Side chain swaps in a nanobody against a DUF5678 protein

The target is a DUF5678 domain-containing protein from the TACK group.

Target sequence: MSEILVLFDEYDKNWSWFMEHYEELAERFDGEFVAIYQQRVVDHEKDIGSLMKRIRKKYPLGQVLVEFVSKEKLAFII

Starting nanobody, numbered sequentially along the chain: QVQLVESGGGLVQAGGSLRLSCAASGATSNLIYITWFRQAPGKEREFVAAVNLSDGSTTYLPSVKGRFTISRDNAKNTVYLQMSSLKPEDTAVYYCGGLAWFSRDYPQYRVYWGQGTQVTVSS

Structure prediction before any mutation:
């Protein structure tokens, strides 16, 4: 069960970090997927397939948050 | 998207019982775990119990094992936490958390939280 607790805990931390930094990420990585591990961007890519192949090799997949970022979404918020 | 709504909290005397409910709606077929957490004032959130929705297996915080039972009603998309032999230290806001996977091109985990239900155990 430590595995399930890690999934909940890491997801919550990574998601909170992602939301807090969304504007910066959208400025830097517009139109890309970003991969977040332990509250840091560890990779990014426009093509999700290529990104996931790299992430799968280096990180425990359940502890990586992958999300799309866009300046278009930022403009609608503002 | 998945929505989780907790209910069943309240005030109860030590030694008493309560049943909490976690009603799930939306894309519930993507849920793989439903989990109860609790948070007392000034403390960090603490795992209480979980049920694996694919095989029904359960896990409990050691201090509640034998007193709390997690169960589910698939027809109602509802998970229950039956709490008995309640103690003042069980006082907390109880949160239902759902772990789902959501595929866009590959499996990706997502976590959903309810708003919480207060349980107060008086001595």
């Amino acid at each position: 069960m430590s595995e399930i607790l890690v999934l909940f805990d890491e997801y919550d931390k990574n998601w909170s970090w992602f939301m807090e930094h969304y504007e910066e990420l959208a400025e830097r990585f517009d139109g890309e997927f970003v991969a977040i591990y332990q509250q840091r961007v560890v990779d990014h890519e426009k093509d999700i397939g290529s990104l996931m192949k790299r992430i799968r090799k280096k990180y425990p997949l359940g502890q990586v948050l992958v999300e799309f970022v866009s300046k278009e979404k930022l403009a609608f918020i503002i | 998207q998945v929505q989780l709504v907790e209910s069943g909290g309240g005030l109860v005397q030590a030694g008493g019982s309560l049943r909490l409910s976690c009603a799930a709606s939306g894309a519930t077929s993507n849920l793989i775990y439903i989990t109860w957490f609790r948070q007392a004032p000034g403390k960090e959130r603490e795992f209480v119990a979980a049920v694996n929705l694919s095989d029904g297996s359960t896990t409990y915080l050691p201090s509640v094992k034998g007193r709390f039972t997690i169960s589910r009603d698939n027809a109602k998309n509802t998970v229950y936490l039956q709490m008995s032999s309640l103690k003042p230290e069980d006082t907390a806001v109880y949160y239902c958390g759902g772990l789902a996977w959501f595929s866009r091109d590959y499996p990706q985990y997502r976590v959903y939280w309810g708003q919480g239900t207060q349980v107060t155990v008086s001595s």

Every structure and binding effect here is a computational prediction, with no experimental measurement behind it.

The first candidate pairs G98S and L99G in the binder's CDR3. After these swaps, the binder is predicted to hold the target far more loosely than the starting design, our reference. G98 only grazes the target's F8, while L99 lies against the target's helical I4, L7 and F8. The variant has no reliable pose. Removing leucine's hydrophobic bulk could be responsible, as could crowding from serine.

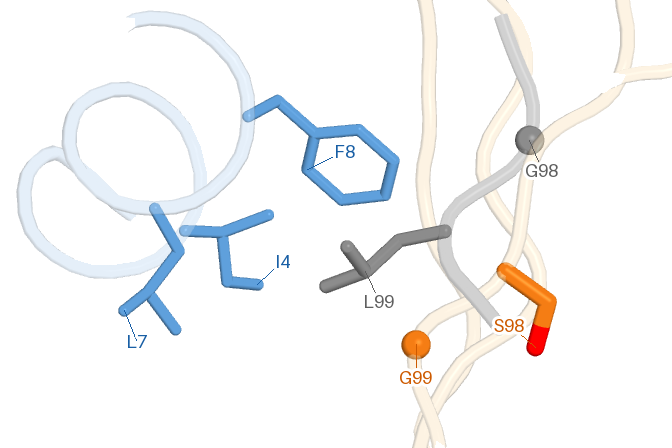
L99G and G98S beside target I4, L7 and F8, with old side chains gray, new ones orange and target residues blue. Only one of the repeated predictions is pictured each time, with dashes for its possible hydrogen bonds; the text counts only contacts that most of the models share.

Binding-wise, the R110G variant, also in CDR3, is predicted to be impaired. The arginine forms a salt bridge with E67 on a target strand. Glycine cannot supply that charge, a likely cost, though the variant's pose is uncertain.

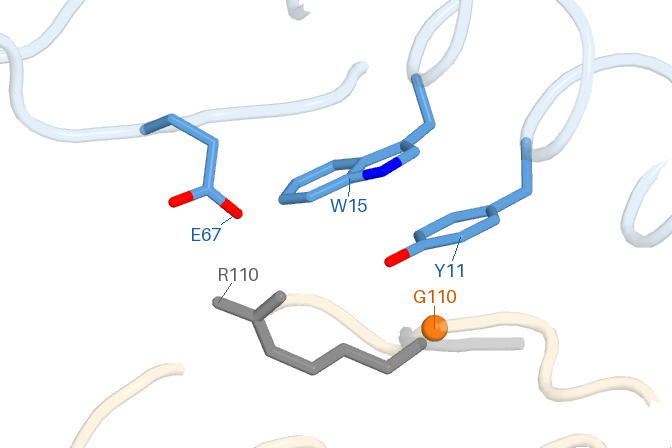
R110G laid onto the earlier design's pose, near target Y11, W15 and E67.

The double swap L99Y and R110M sharply reduces predicted affinity, and no dependable pose emerges. Tyrosine may be too large for leucine's place on the target helix, and neutral methionine cannot form the salt bridge to target E67. Their contributions cannot be separated.

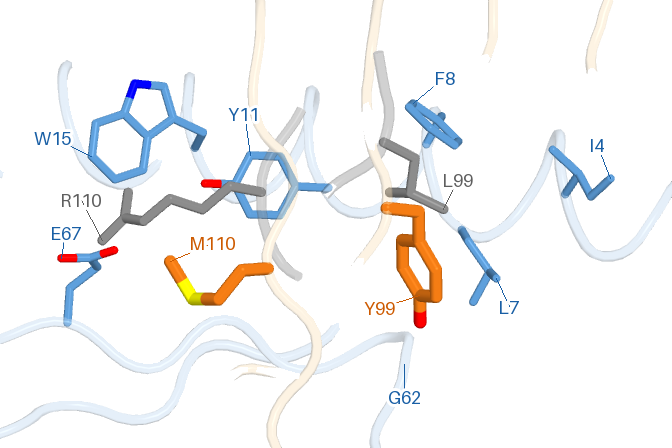
L99Y and R110M with target I4, L7, F8, Y11, W15, G62 and E67.

When T35I is introduced into CDR1, predicted binding improves, and this candidate becomes the reference. Both threonine and isoleucine touch the target's F8, but isoleucine replaces a hydroxyl with hydrocarbon, which probably suits the aromatic ring better. The binder's Y33 and A50 also gain contact with target M1.

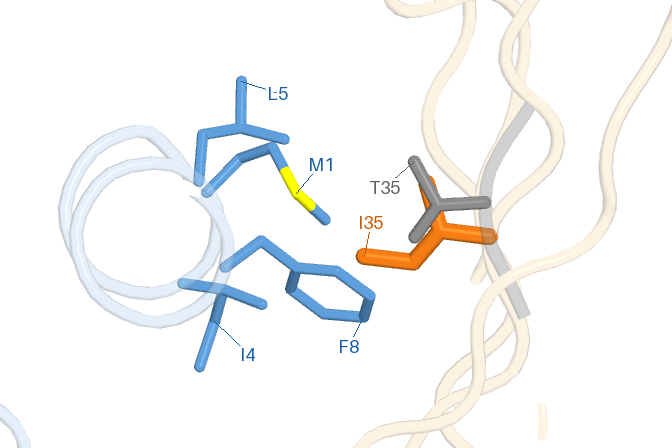
T35I with target M1, I4, L5 and F8.

The binder with V111A in CDR3 is predicted to underperform the reference. Alanine still reaches the target's F8 and Y11, just as valine does, so the list of partners doesn't explain the drop. Perhaps the smaller side chain covers those rings less completely.

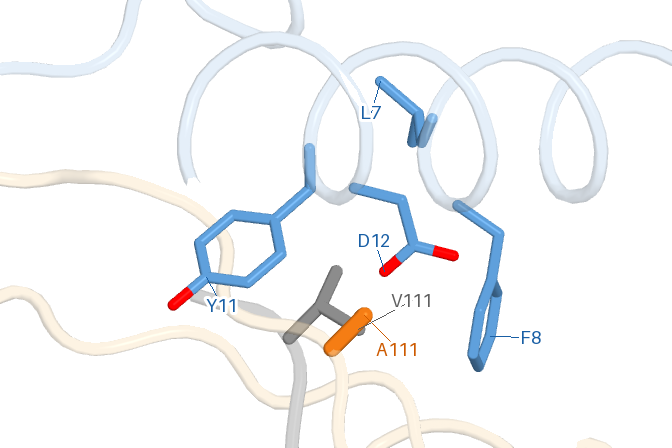
V111A with target L7, F8, Y11 and D12.

After Y109L in CDR3, the modelled grip is looser than the reference's. Tyrosine spans the target's helical L7 and loop residue G62, whereas leucine reaches only G62. Other contacts disappear too: binder Y33 with target M1, binder L99 with target L7, and binder W101 with target L61. The ring may help seat its neighbors.

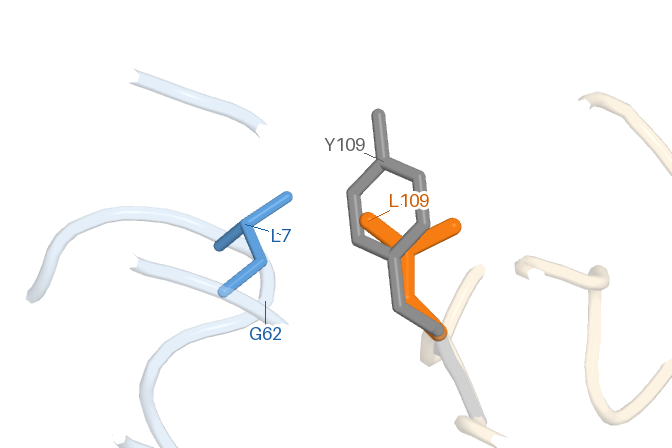
Y109L with target L7 and G62.

Predicted binding is essentially unchanged in the CDR3 variant Y106L. Tyrosine rests against the target's I48 and M52, while leucine keeps I48 and trades M52 for V66. This hydrophobic patch seems to accept either side chain. The reference keeps its tyrosine.

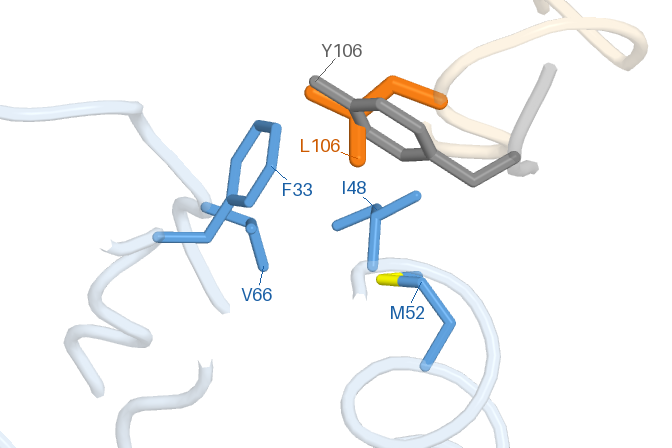
Y106L with target F33, I48, M52 and V66.

The G97R swap, at the start of CDR3, reduces predicted affinity. Glycine has only marginal contact with the target's F8, whereas arginine leans on that ring and forms a salt bridge with target D12. But the binder's F47, W101 and W113 lose contact with the target's M1, L61 and F8, respectively. Making room for arginine apparently costs more than the salt bridge returns.

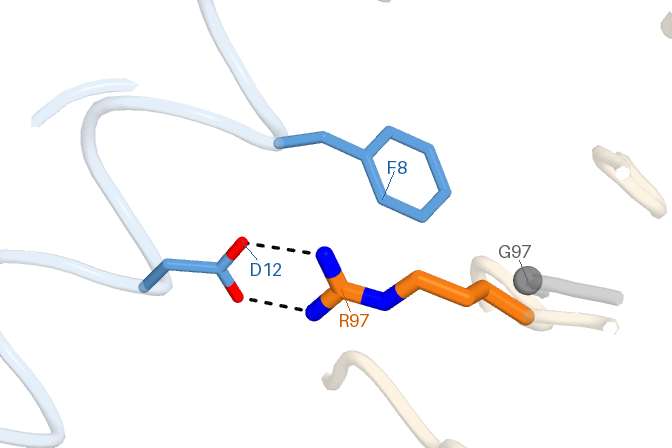
G97R with target F8 and D12.

When G97M is introduced instead, predicted binding declines steeply, leaving no trustworthy pose. A hydrophobic side chain might seem a natural partner for target F8, but both replacements for this glycine are long, suggesting that space is the constraint.

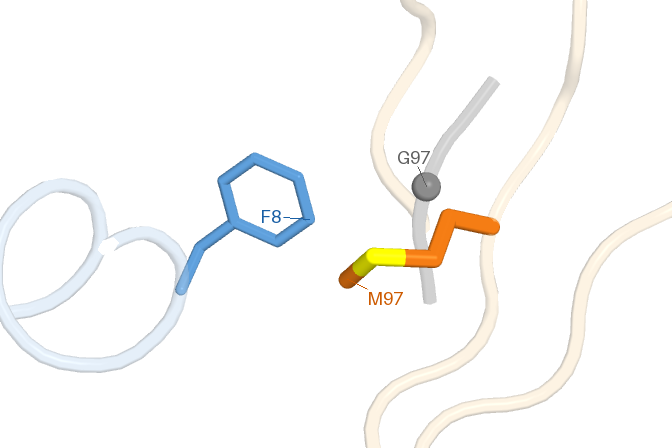
G97M beside target F8.

The binder with R110Y and V111A is predicted to fall far short of the reference and cannot be placed with confidence. It gives up the charge facing target E67 and trims the side chain against target F8 and Y11. V111A is already unfavorable alone, and losing the arginine plausibly adds to the cost.

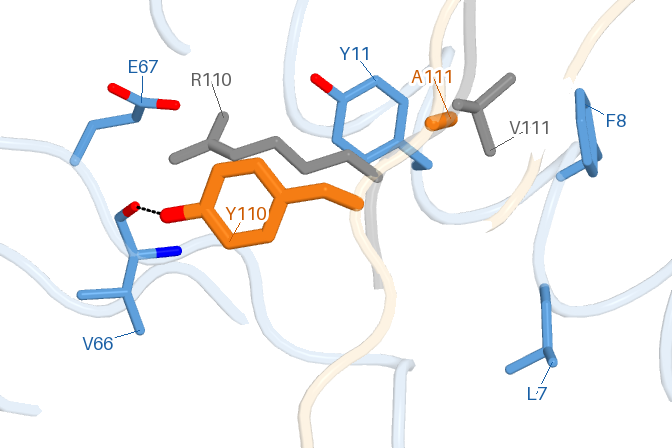
R110Y and V111A with target L7, F8, Y11, V66 and E67.

After L99Y and R110K, the binder is expected to hold on far more loosely, again without a settled pose. Lysine keeps a positive charge for target E67, yet that is not enough in this pairing. Either tyrosine fits the target helix poorly, or lysine cannot reproduce arginine's reach and geometry, or both.

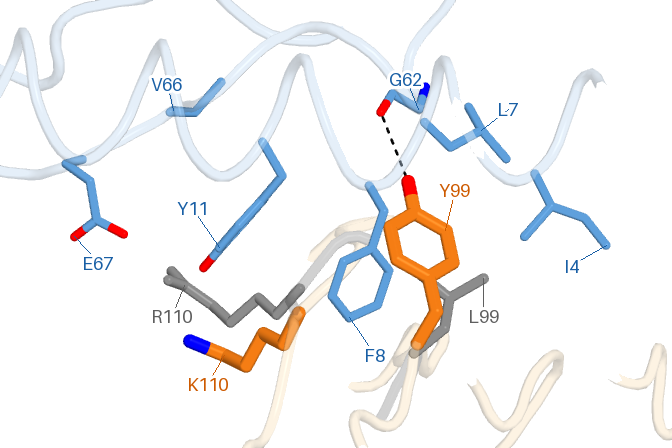
L99Y and R110K with target I4, L7, F8, Y11, G62, V66 and E67.

Binding-wise, the variant combining L99Y and Y106V is predicted to be badly impaired, with its pose unresolved. The binder's R110 is intact here, so suspicion grows around L99Y, common to several steep declines. Still, it is never tested alone, and valine may be too short to stand in for Y106 against target I48 and M52.

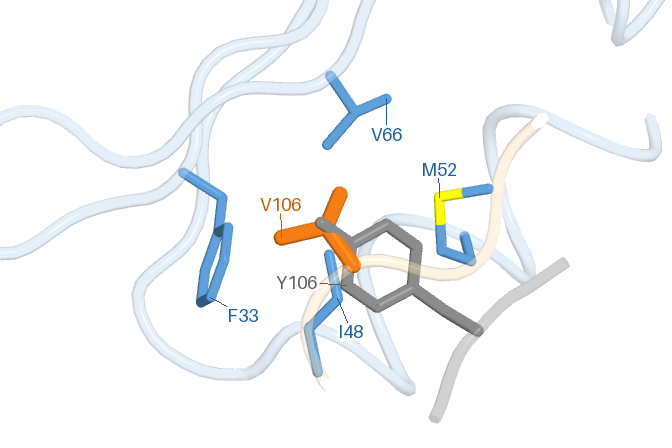
Y106V laid onto the earlier design's pose, near target F33, I48, M52 and V66.

The G98I swap greatly reduces predicted affinity and yields no credible pose. The original glycine just brushes target F8. A branched side chain may not fit there, or the loop may need glycine's backbone freedom. Either reading would also fit the earlier candidate containing G98S.

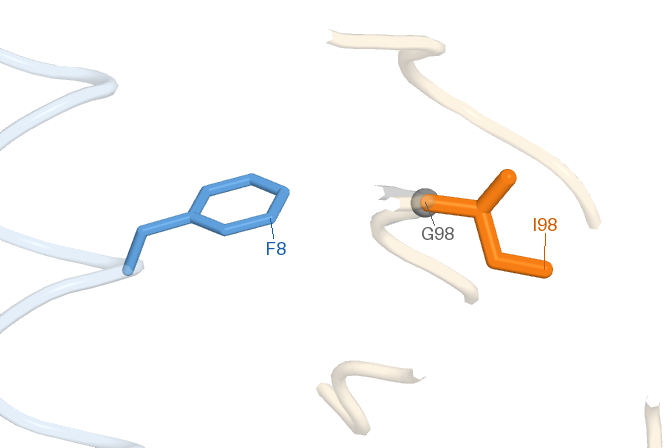
G98I beside target F8.

When Y33I and I35K enter CDR1 together, predicted binding drops sharply, and no pose is convincing. In the reference, Y33 touches target M1 and I4, and I35 touches target F8. Burying lysine's charge against that ring is a plausible problem, though losing the tyrosine may also matter.

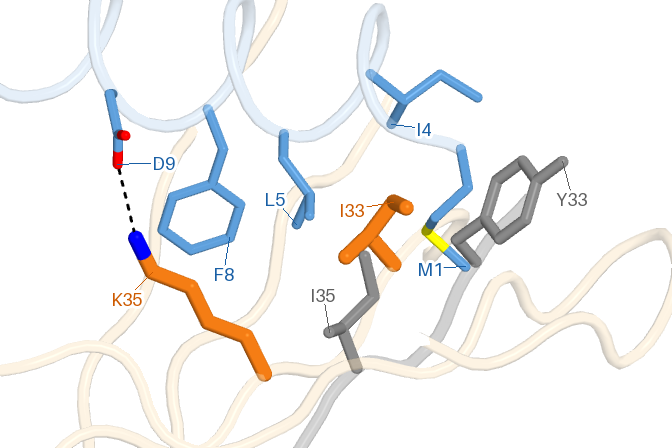
Y33I and I35K with target M1, I4, L5, F8 and D9.

The binder with Y33V in CDR1 and P107D in CDR3 is predicted to outbind the reference by a wide margin, and takes its place. Valine keeps target I4 but lets go of M1. Proline only skims the target's M52, R56 and L61, whereas aspartate forms a salt bridge with R56, sits against L61 and makes a backbone hydrogen bond to target Y11.

Nearby, the binder's D105 gains a backbone hydrogen bond to target R56, and its Q108 gains hydrogen bonds to target Y11 and the V64 backbone. Meanwhile, binder F37 loses target L5, and binder F47 and T59 lose target M1. The new polar network could explain the gain, but neither swap is tested alone.

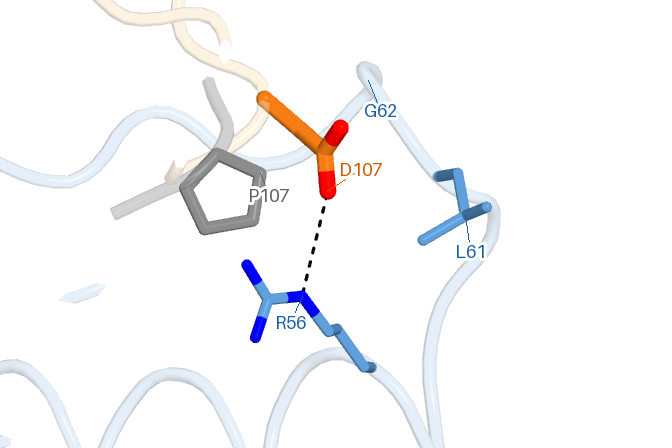
P107D with target R56, L61 and G62.

After Y106L in this new reference, the binder is predicted to hold on about as tightly as before. Leucine retains target I48 and gives up M52, again suggesting that the aromatic ring is dispensable. The swap is not carried forward.

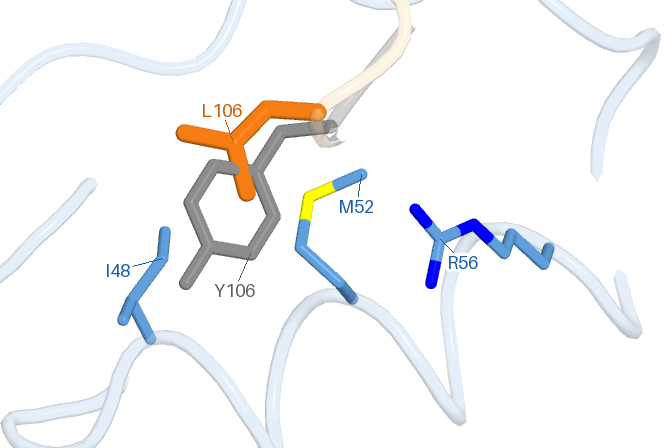
Y106L with target I48, M52 and R56.

The best design overall carries Y33V, T35I and P107D. Its predicted binding is far better than the starting nanobody's, with moderate confidence in the modelled interface.

Final sequence: QVQLVESGGGLVQAGGSLRLSCAASGATSNLIVIIWFRQAPGKEREFVAAVNLSDGSTTYLPSVKGRFTISRDNAKNTVYLQMSSLKPEDTAVYYCGGLAWFSRDYDQYRVYWGQGTQVTVSS

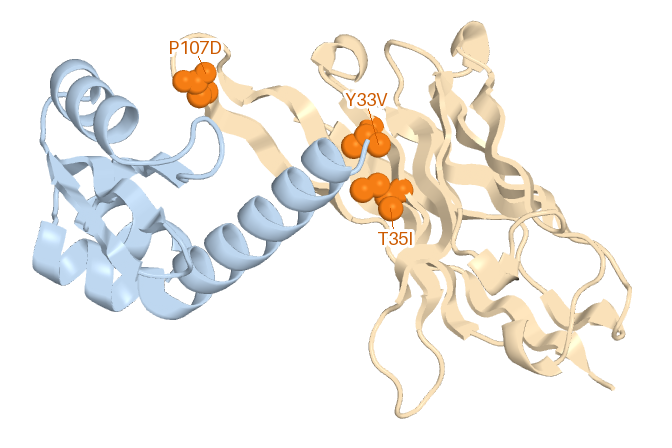
The final complex, with the target pale blue, the binder pale orange and side chains that differ from the start as orange spheres.

The predictions favor a close hydrophobic fit over the target helix bearing I4, L5, L7, F8 and Y11. On the binder, that means isoleucine at 35, valine at 111, tyrosine at 109 and probably leucine at 99, supported by framework F37, F47 and W113. Position 106 can meet the target's I48 patch with either tyrosine or leucine.

Around that core, they favor matched polar partners: binder R110 for target E67, Q108 for target Y11 and the backbone of V64 and V66, and D107 for target R56, the last supported only in combination with V33. They argue against adding bulk at the binder's G97 and G98, shrinking Y109 or V111, or removing R110. Tyrosine at 99 and lysine at 35 also look best avoided, though the evidence for each comes only from paired swaps.